The target is a bacterial DUF4145 domain-containing protein.

Target sequence: MTEDERWTHLVALDDELLKRGVLLPEWCTFIVRDVDMAFAAGGYLAAILTAVSGIETYLRSEYSITRKERLAELIDQAEIDANLKADLHALRKYRNKWVHVDNPWEDEELPEHSDMIEGELEEIAIFAVRALRRTIYKNQWV

Starting binder sequence: MSEEEVVREIRRLLERMRELAKSDAPDAEERFLETKEELKELFRENPKMSIFSYEIFLLMNALRRKLRR

Computed backbone of the complex, before any changes:
Amino acid sequence: MTEDERWTHLVALDDELLKRGVLLPEWCTFIVRDVDMAFAAGGYLAAILTAVSGIETYLRSEYSITRKERLAELIDQAEIDANLKADLHALRKYRNKWVHVDNPWEDEELPEHSDMIEGELEEIAIFAVRALRRTIYKNQWV
Amino acid sequence: MSEEEVVREIRRLLERMRELAKSDAPDAEERFLETKEELKELFRENPKMSIFSYEIFLLMNALRRKLRR
């Protein structure tokens, strides 16, 4: 995708998924903005990690019982359909693959598959920007 | 329109929404929502300008707080 195509994709997602209005926690709006900036620039890993952060922030604001739940617990507690829960768990597990690789010199898979990994990152970033919107646009009114 | 002209128009519409969010006029909410739709059309025509959409979410919060008073 080109940068223009990525921006067009984000506008089309909002046209599809945001028919009315939503109220977002103010900190979520900054996270969503930075997700979109990263995605549009082709910074797919940054977009994925930031999207998961936005999802977690939103789910904590809406469904947290203790304010200390991990993301997996927040997804399970959320009043969202089973398909979205499954997609969010898949995204969470993919994010964990990247944040728990503290020593990249010991991860043998990344050096061998760089072109394939870039294609995978693009695919998951597209999935992530949609999953973020499916989550934060669930309770529409206005 | 040039990119600079589009940005100026977006900022003008956002400022109008900000004023309407504070307004006590009986039609302020309707005009706020109409202005939001004008902005969304500019985003369809100029997709990268949709980066300004986060300000719409902040202004929706401001409008909601006013209506709850």

Every structure and outcome described here is computed from a predicted model of the interface, and none is measured.

## Trial 1: Y54→E

Binder Y54, on helix 3, rests against target F30 and R33. The replacement Y54→E is predicted to hurt binding severely, and the starting design remains the parent sequence. The variant cannot be placed reliably on the target. Glutamate might in principle pair with R33, but it probably cannot replace the broad contact that a ring makes with phenylalanine and the arginine stem.

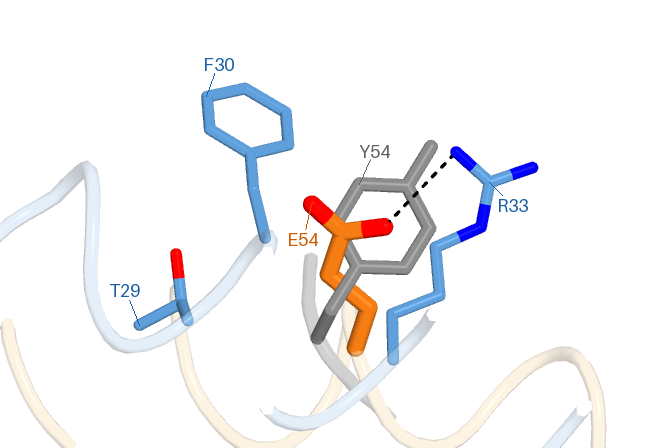
Y54→E beside target T29, F30 and R33, with the old side chain gray, the new one orange and target residues blue. These views use one predicted model apiece and draw its polar contacts as dashes; only those that persist from model to model count as bonds in the text.

## Trial 2: P47→V

Binder P47, at the start of helix 3, sits against target W7 and T8. Carrying P47→V, the binder is predicted to interact far more weakly than the parent sequence, which stays. No dependable binding arrangement emerges. Valine is also small and nonpolar, so the loss may concern proline's fit against tryptophan or its restraint of the backbone.

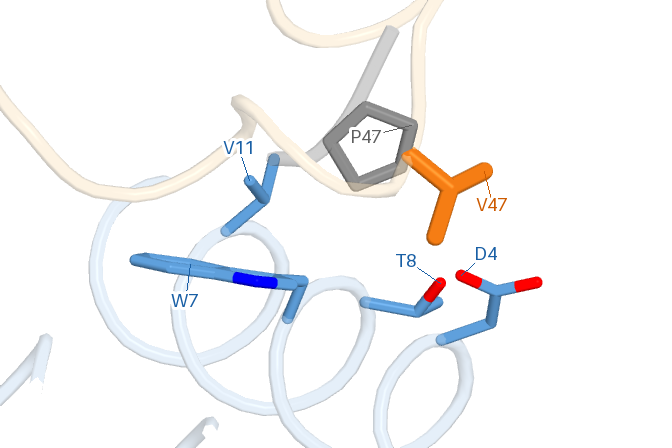
P47→V overlaid on the parent's pose, near target D4, W7, T8 and V11.

## Trial 3: K36→A and R44→A

On binder helix 2, K36 grazes target R20 and G21, while R44 lies against target D15 and forms a salt bridge with it. Following K36→A and R44→A, the binder is expected to bind less tightly, and both are dropped. A36 has no lasting contact, A44 only brushes target V11, and binder Y54 loses target F30. The missing salt bridge is a plausible cause, though the replacements are not separated here.

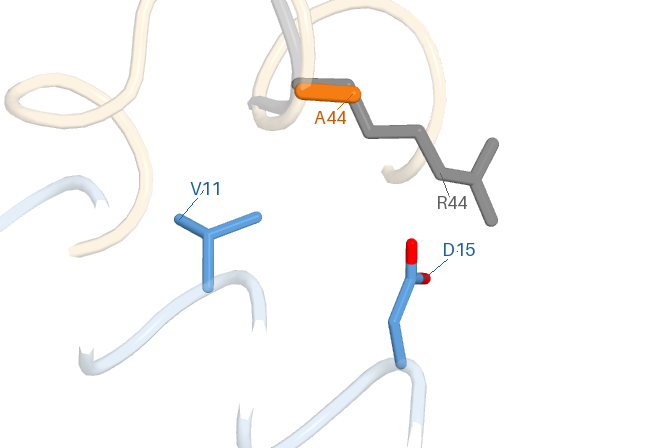
R44→A near target V11 and D15.

## Trial 4: R44→N

R44→N alters only the binder arginine that pairs with target D15. The result is a predicted loss of affinity, so R44 stays. N44 still hydrogen-bonds to D15, which suggests that a short, neutral donor cannot substitute for a long, positively charged side chain.

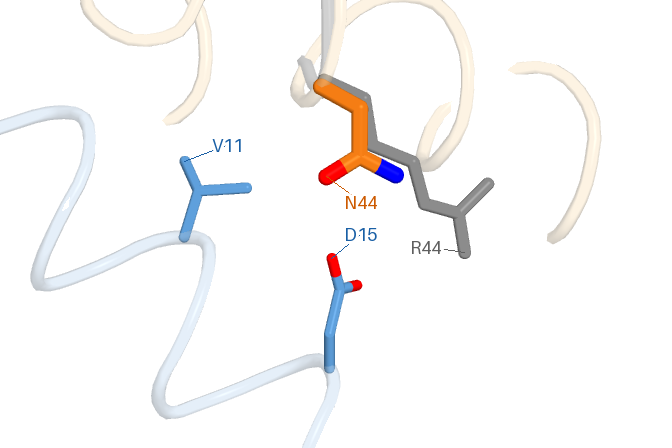
R44→N with target V11 and D15.

## Trial 5: P47→R and Y54→L

Binder P47 meets target W7 and T8, and binder Y54 meets target F30 and R33. In the prediction, P47→R with Y54→L makes a much looser binder, and neither is kept. The complex has no trustworthy pose. Either replacement could be responsible, since each removes a ring at a position already found to be sensitive.

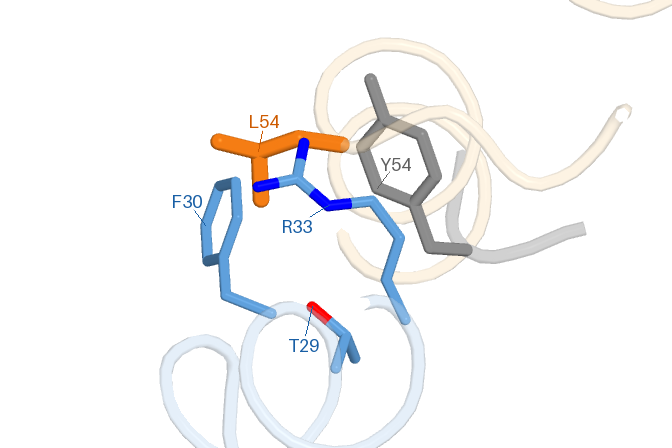
Y54→L superimposed on the parent's pose, beside target T29, F30 and R33.

## Trial 6: F57→N and L58→I

On binder helix 3, F57 nestles among target L18, V22, L24, T29 and Y137, and L58 leans on target E26. F57→N with L58→I leaves a weaker binder in the model, so the parent sequence stands. N57 touches L24 and hydrogen-bonds to T29, I58 scarcely reaches E26, and binder N61 loses its hydrogen bond to E26. The cost may come from asparagine's short reach, the disturbance around E26, or both.

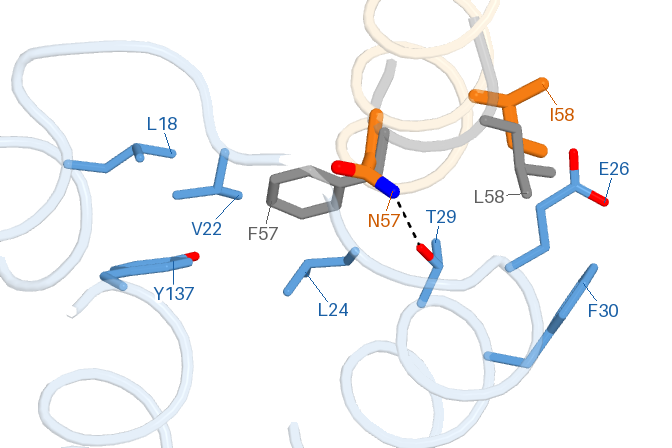
F57→N and L58→I among target L18, V22, L24, E26, T29, F30 and Y137.

## Trial 7: K40→V

Binder K40, on helix 2, makes only glancing contact with target L18. K40→V has no clear effect on predicted binding and is not adopted. V40 skims target D15, apparently trading one marginal contact for another.

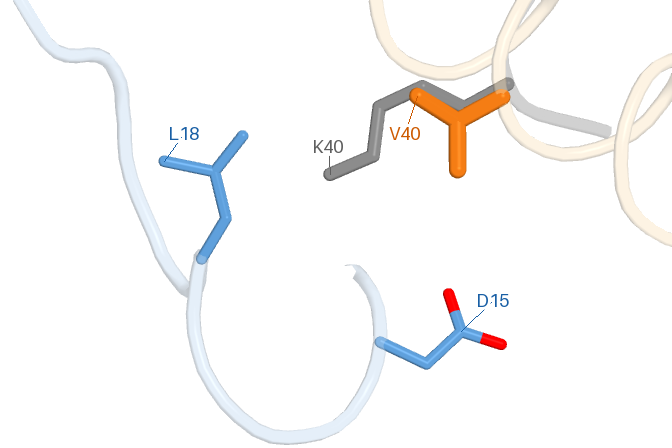
K40→V near target D15 and L18.

## Trial 8: L33→Y

Binder L33, on helix 2, has no consistent contact with the target. With L33→Y, the modelled interaction roughly matches that of the parent sequence, which is retained. Y33 just reaches target W141, probably too lightly to matter.

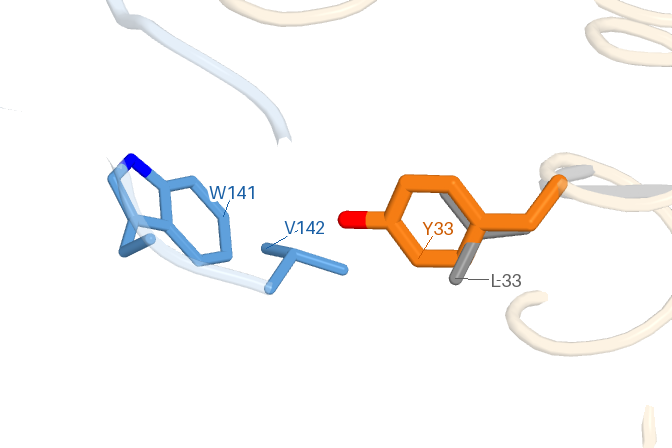
L33→Y near target W141 and V142.

## Trial 9: R64→L

Binder R64, late in helix 3, lies against target L23. After R64→L, the binder is expected to hold the target about as tightly as before, and the parent sequence stays. L64 keeps that contact, and binder N61 now touches L23 too. The position seems to supply nonpolar surface, with little need for charge.

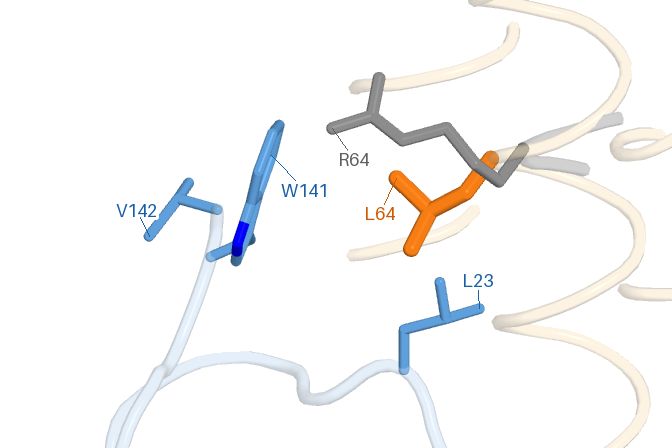
R64→L with target L23, W141 and V142.

## Trial 10: R44→K

R44→K returns to the binder's salt bridge with target D15. Predicted affinity is about level, and arginine is retained. K44 preserves the bridge and lies against target V11 and D15. Set beside the asparagine result, this points to a long, positive side chain as the requirement.

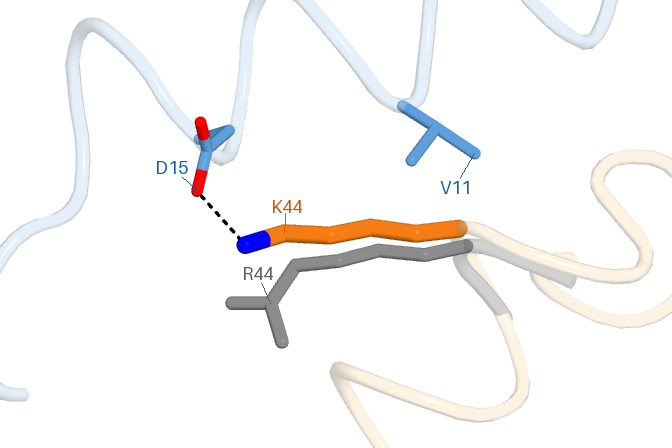
R44→K beside target V11 and D15.

## Trial 11: K40→R and R64→H

Binder K40 grazes target L18, and binder R64 rests on target L23. K40→R with R64→H makes a tighter binder in the prediction, and this becomes the parent sequence. R40 forms a salt bridge with target D15 and hydrogen-bonds to the backbone of target D14 and L18, while H64 stays against L23. Arginine's reach and multiple hydrogen-bond donors offer a plausible explanation, but neither replacement is tested alone.

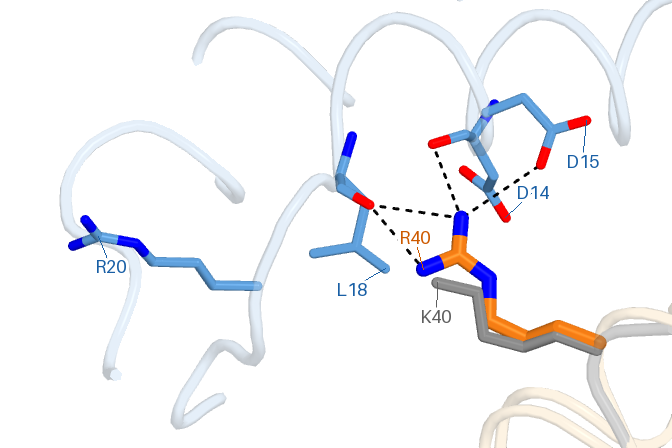
K40→R with target D14, D15, L18 and R20.

## Trial 12: F43→Y

Binder F43, on helix 2, lightly touches target V11. F43→Y leaves the binder weaker by prediction and is discarded. Y43 touches V11 just as lightly, so the contacts do not explain the loss.

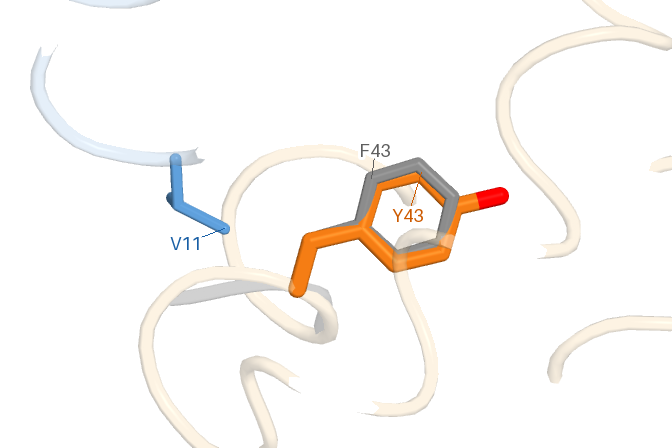
F43→Y beside target V11.

## Trial 13: F57→H

F57→H changes the binder ring that sits among target L18, V22, L24, T29 and Y137. Modelled binding is essentially unchanged, and F57 stays. H57 rests only on L24 and T29, suggesting that phenylalanine's wider contacts are not all essential.

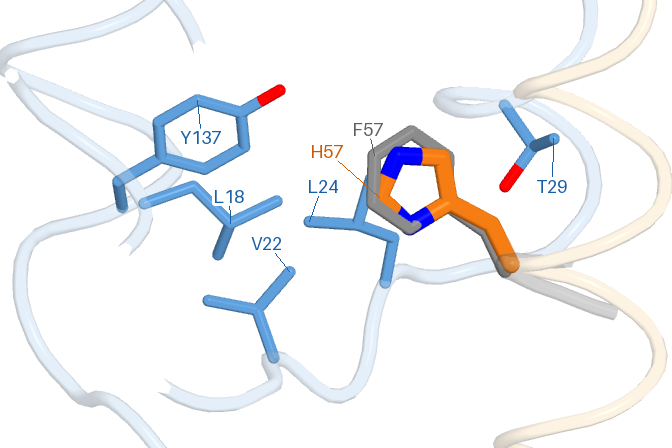
F57→H among target L18, V22, L24, T29 and Y137.

## Trial 14: L33→W

Binder L33 still makes no sustained contact with the target. Carrying L33→W, the binder forms a stronger predicted interaction and becomes the parent sequence. W33 lies against target R20, G21 and W141. Binder F43 settles onto target V11 and binder H64 gains W141, while binder L58 loses a contact with target T29. The larger indole probably spans a gap that leucine and tyrosine leave open.

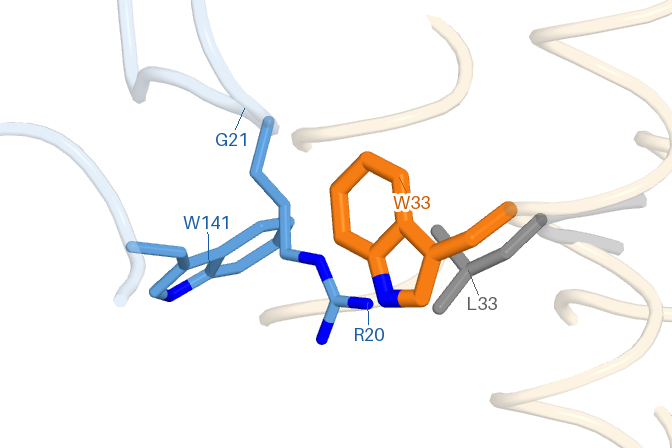
L33→W with target R20, G21 and W141.

## Trial 15: K36→R

In the current parent sequence, binder K36 hydrogen-bonds to the backbone of target R20. Following K36→R, the binder is expected to bind about equally well, so lysine stays. R36 makes the same bond, and either donor seems adequate.

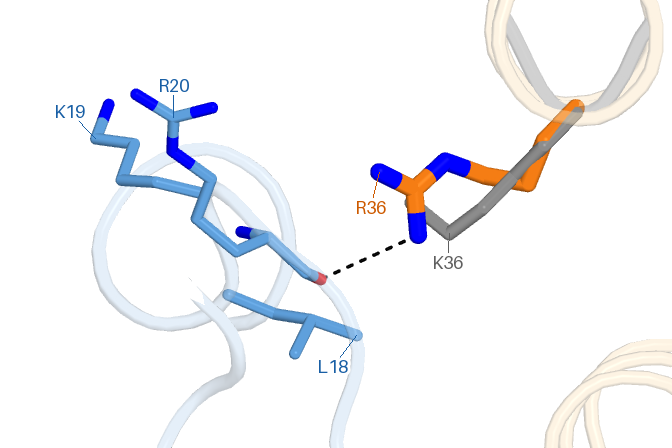
K36→R near target L18, K19 and R20.

## Trial 16: F43→W and R44→G

Binder F43 rests on target V11, and binder R44 pairs with target D15. F43→W with R44→G gives a predicted drop in affinity, and both are set aside. W43 keeps V11, but G44 makes no stable target contact. Binder Y54 loses target F30, while binder L58 regains target T29. Losing the salt bridge fits the earlier results at 44, though glycine's flexibility or tryptophan's bulk could also contribute.

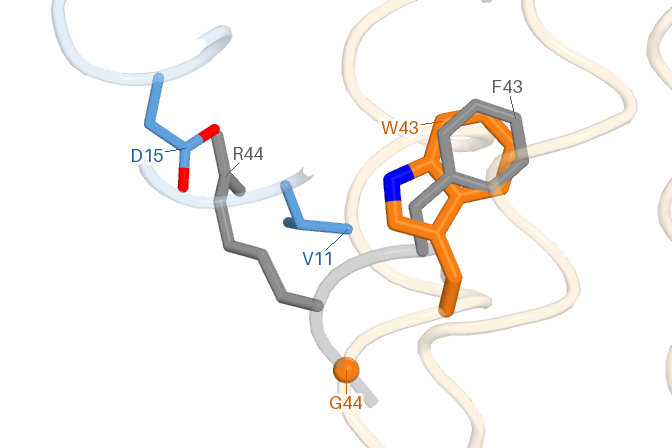
F43→W and R44→G beside target V11 and D15.

## Trial 17: F57→Q and R65→Q

Binder F57 contacts target L18, V22, L24, T29 and Y137, and binder R65 forms a salt bridge with target E26. F57→Q with R65→Q likely makes the binder neither tighter nor looser in the model, and the parent sequence is kept. Q57 lies against L24 and T29 and hydrogen-bonds to the V22 backbone. Q65 loses E26, and binder N61 gains target L23. The new contacts may offset the losses, or the lost ones may contribute little.

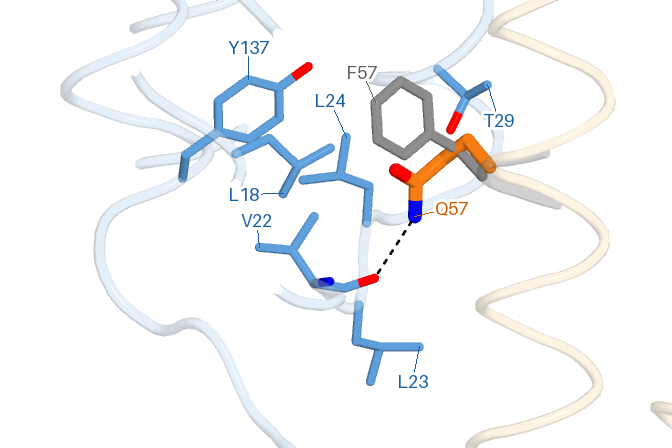
F57→Q among target L18, V22, L23, L24, T29 and Y137.

## Trial 18: N61→V

Binder N61, on helix 3, hydrogen-bonds to the backbone of target L24. N61→V leaves a binder of similar predicted strength and is not carried forward. V61 only brushes target L23 and L24, so the hydrogen bond appears dispensable, perhaps because it merely replaces a bond to water.

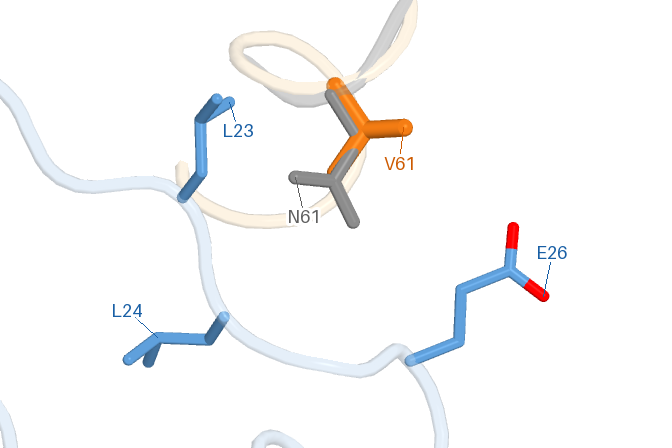
N61→V near target L23, L24 and E26.

## Trial 19: L63→M

Binder L63, on helix 3, lies against target W141. L63→M makes no clear difference to predicted binding, so leucine stays. M63 keeps the contact, as might be expected of a similarly sized nonpolar side chain.

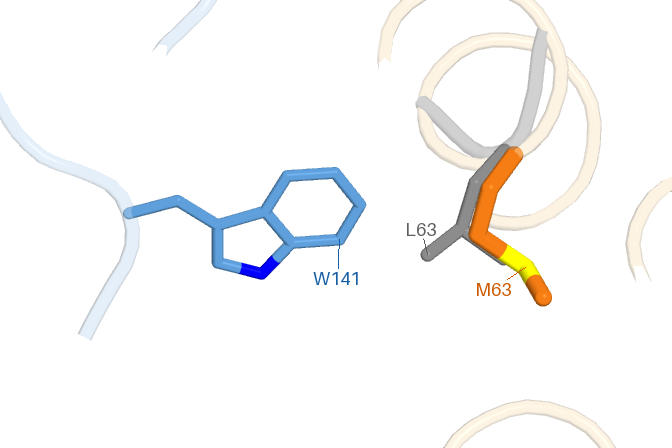
L63→M beside target W141.

## What the target wants

The best design comes from trial 14 and carries L33→W, K40→R and R64→H. It has a confidently modelled interface and is predicted to bind far better than the starting design.

Final binder sequence: MSEEEVVREIRRLLERMRELAKSDAPDAEERFWETKEELRELFRENPKMSIFSYEIFLLMNALHRKLRR

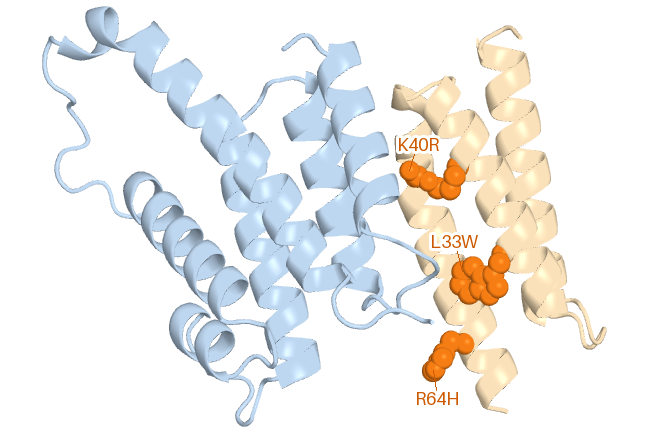
The whole final complex, with the target pale blue, the binder pale orange and side chains that differ from the start as orange spheres.

On binder helix 3, the predictions favor keeping P47 against target W7 and T8, and Y54 against target F30 and R33. Every variant that alters either loses a reliable pose. Nearby, binder I51 contacts target W7, R33 and M37 but is untested.

On binder helix 2, they favor positive charge facing target D15: arginine or lysine at 44, and arginine at 40, which arrives together with H64. In the final model, R40 keeps its salt bridge, while its backbone hydrogen bond goes to target V11. Tryptophan is preferred at binder 33, where it reaches target R20, G21 and W141. Short, uncharged residues at 44 and tyrosine at 43 are best avoided.

Elsewhere the predictions allow more freedom. Binder 57 accepts phenylalanine, histidine or, alongside Q65, glutamine, each touching target L24 and T29, although N57 with I58 is disfavored. Binder 36 takes lysine or arginine, 61 asparagine or valine, and 63 leucine or methionine, while 64 keeps its contact with target L23 as arginine, leucine or histidine.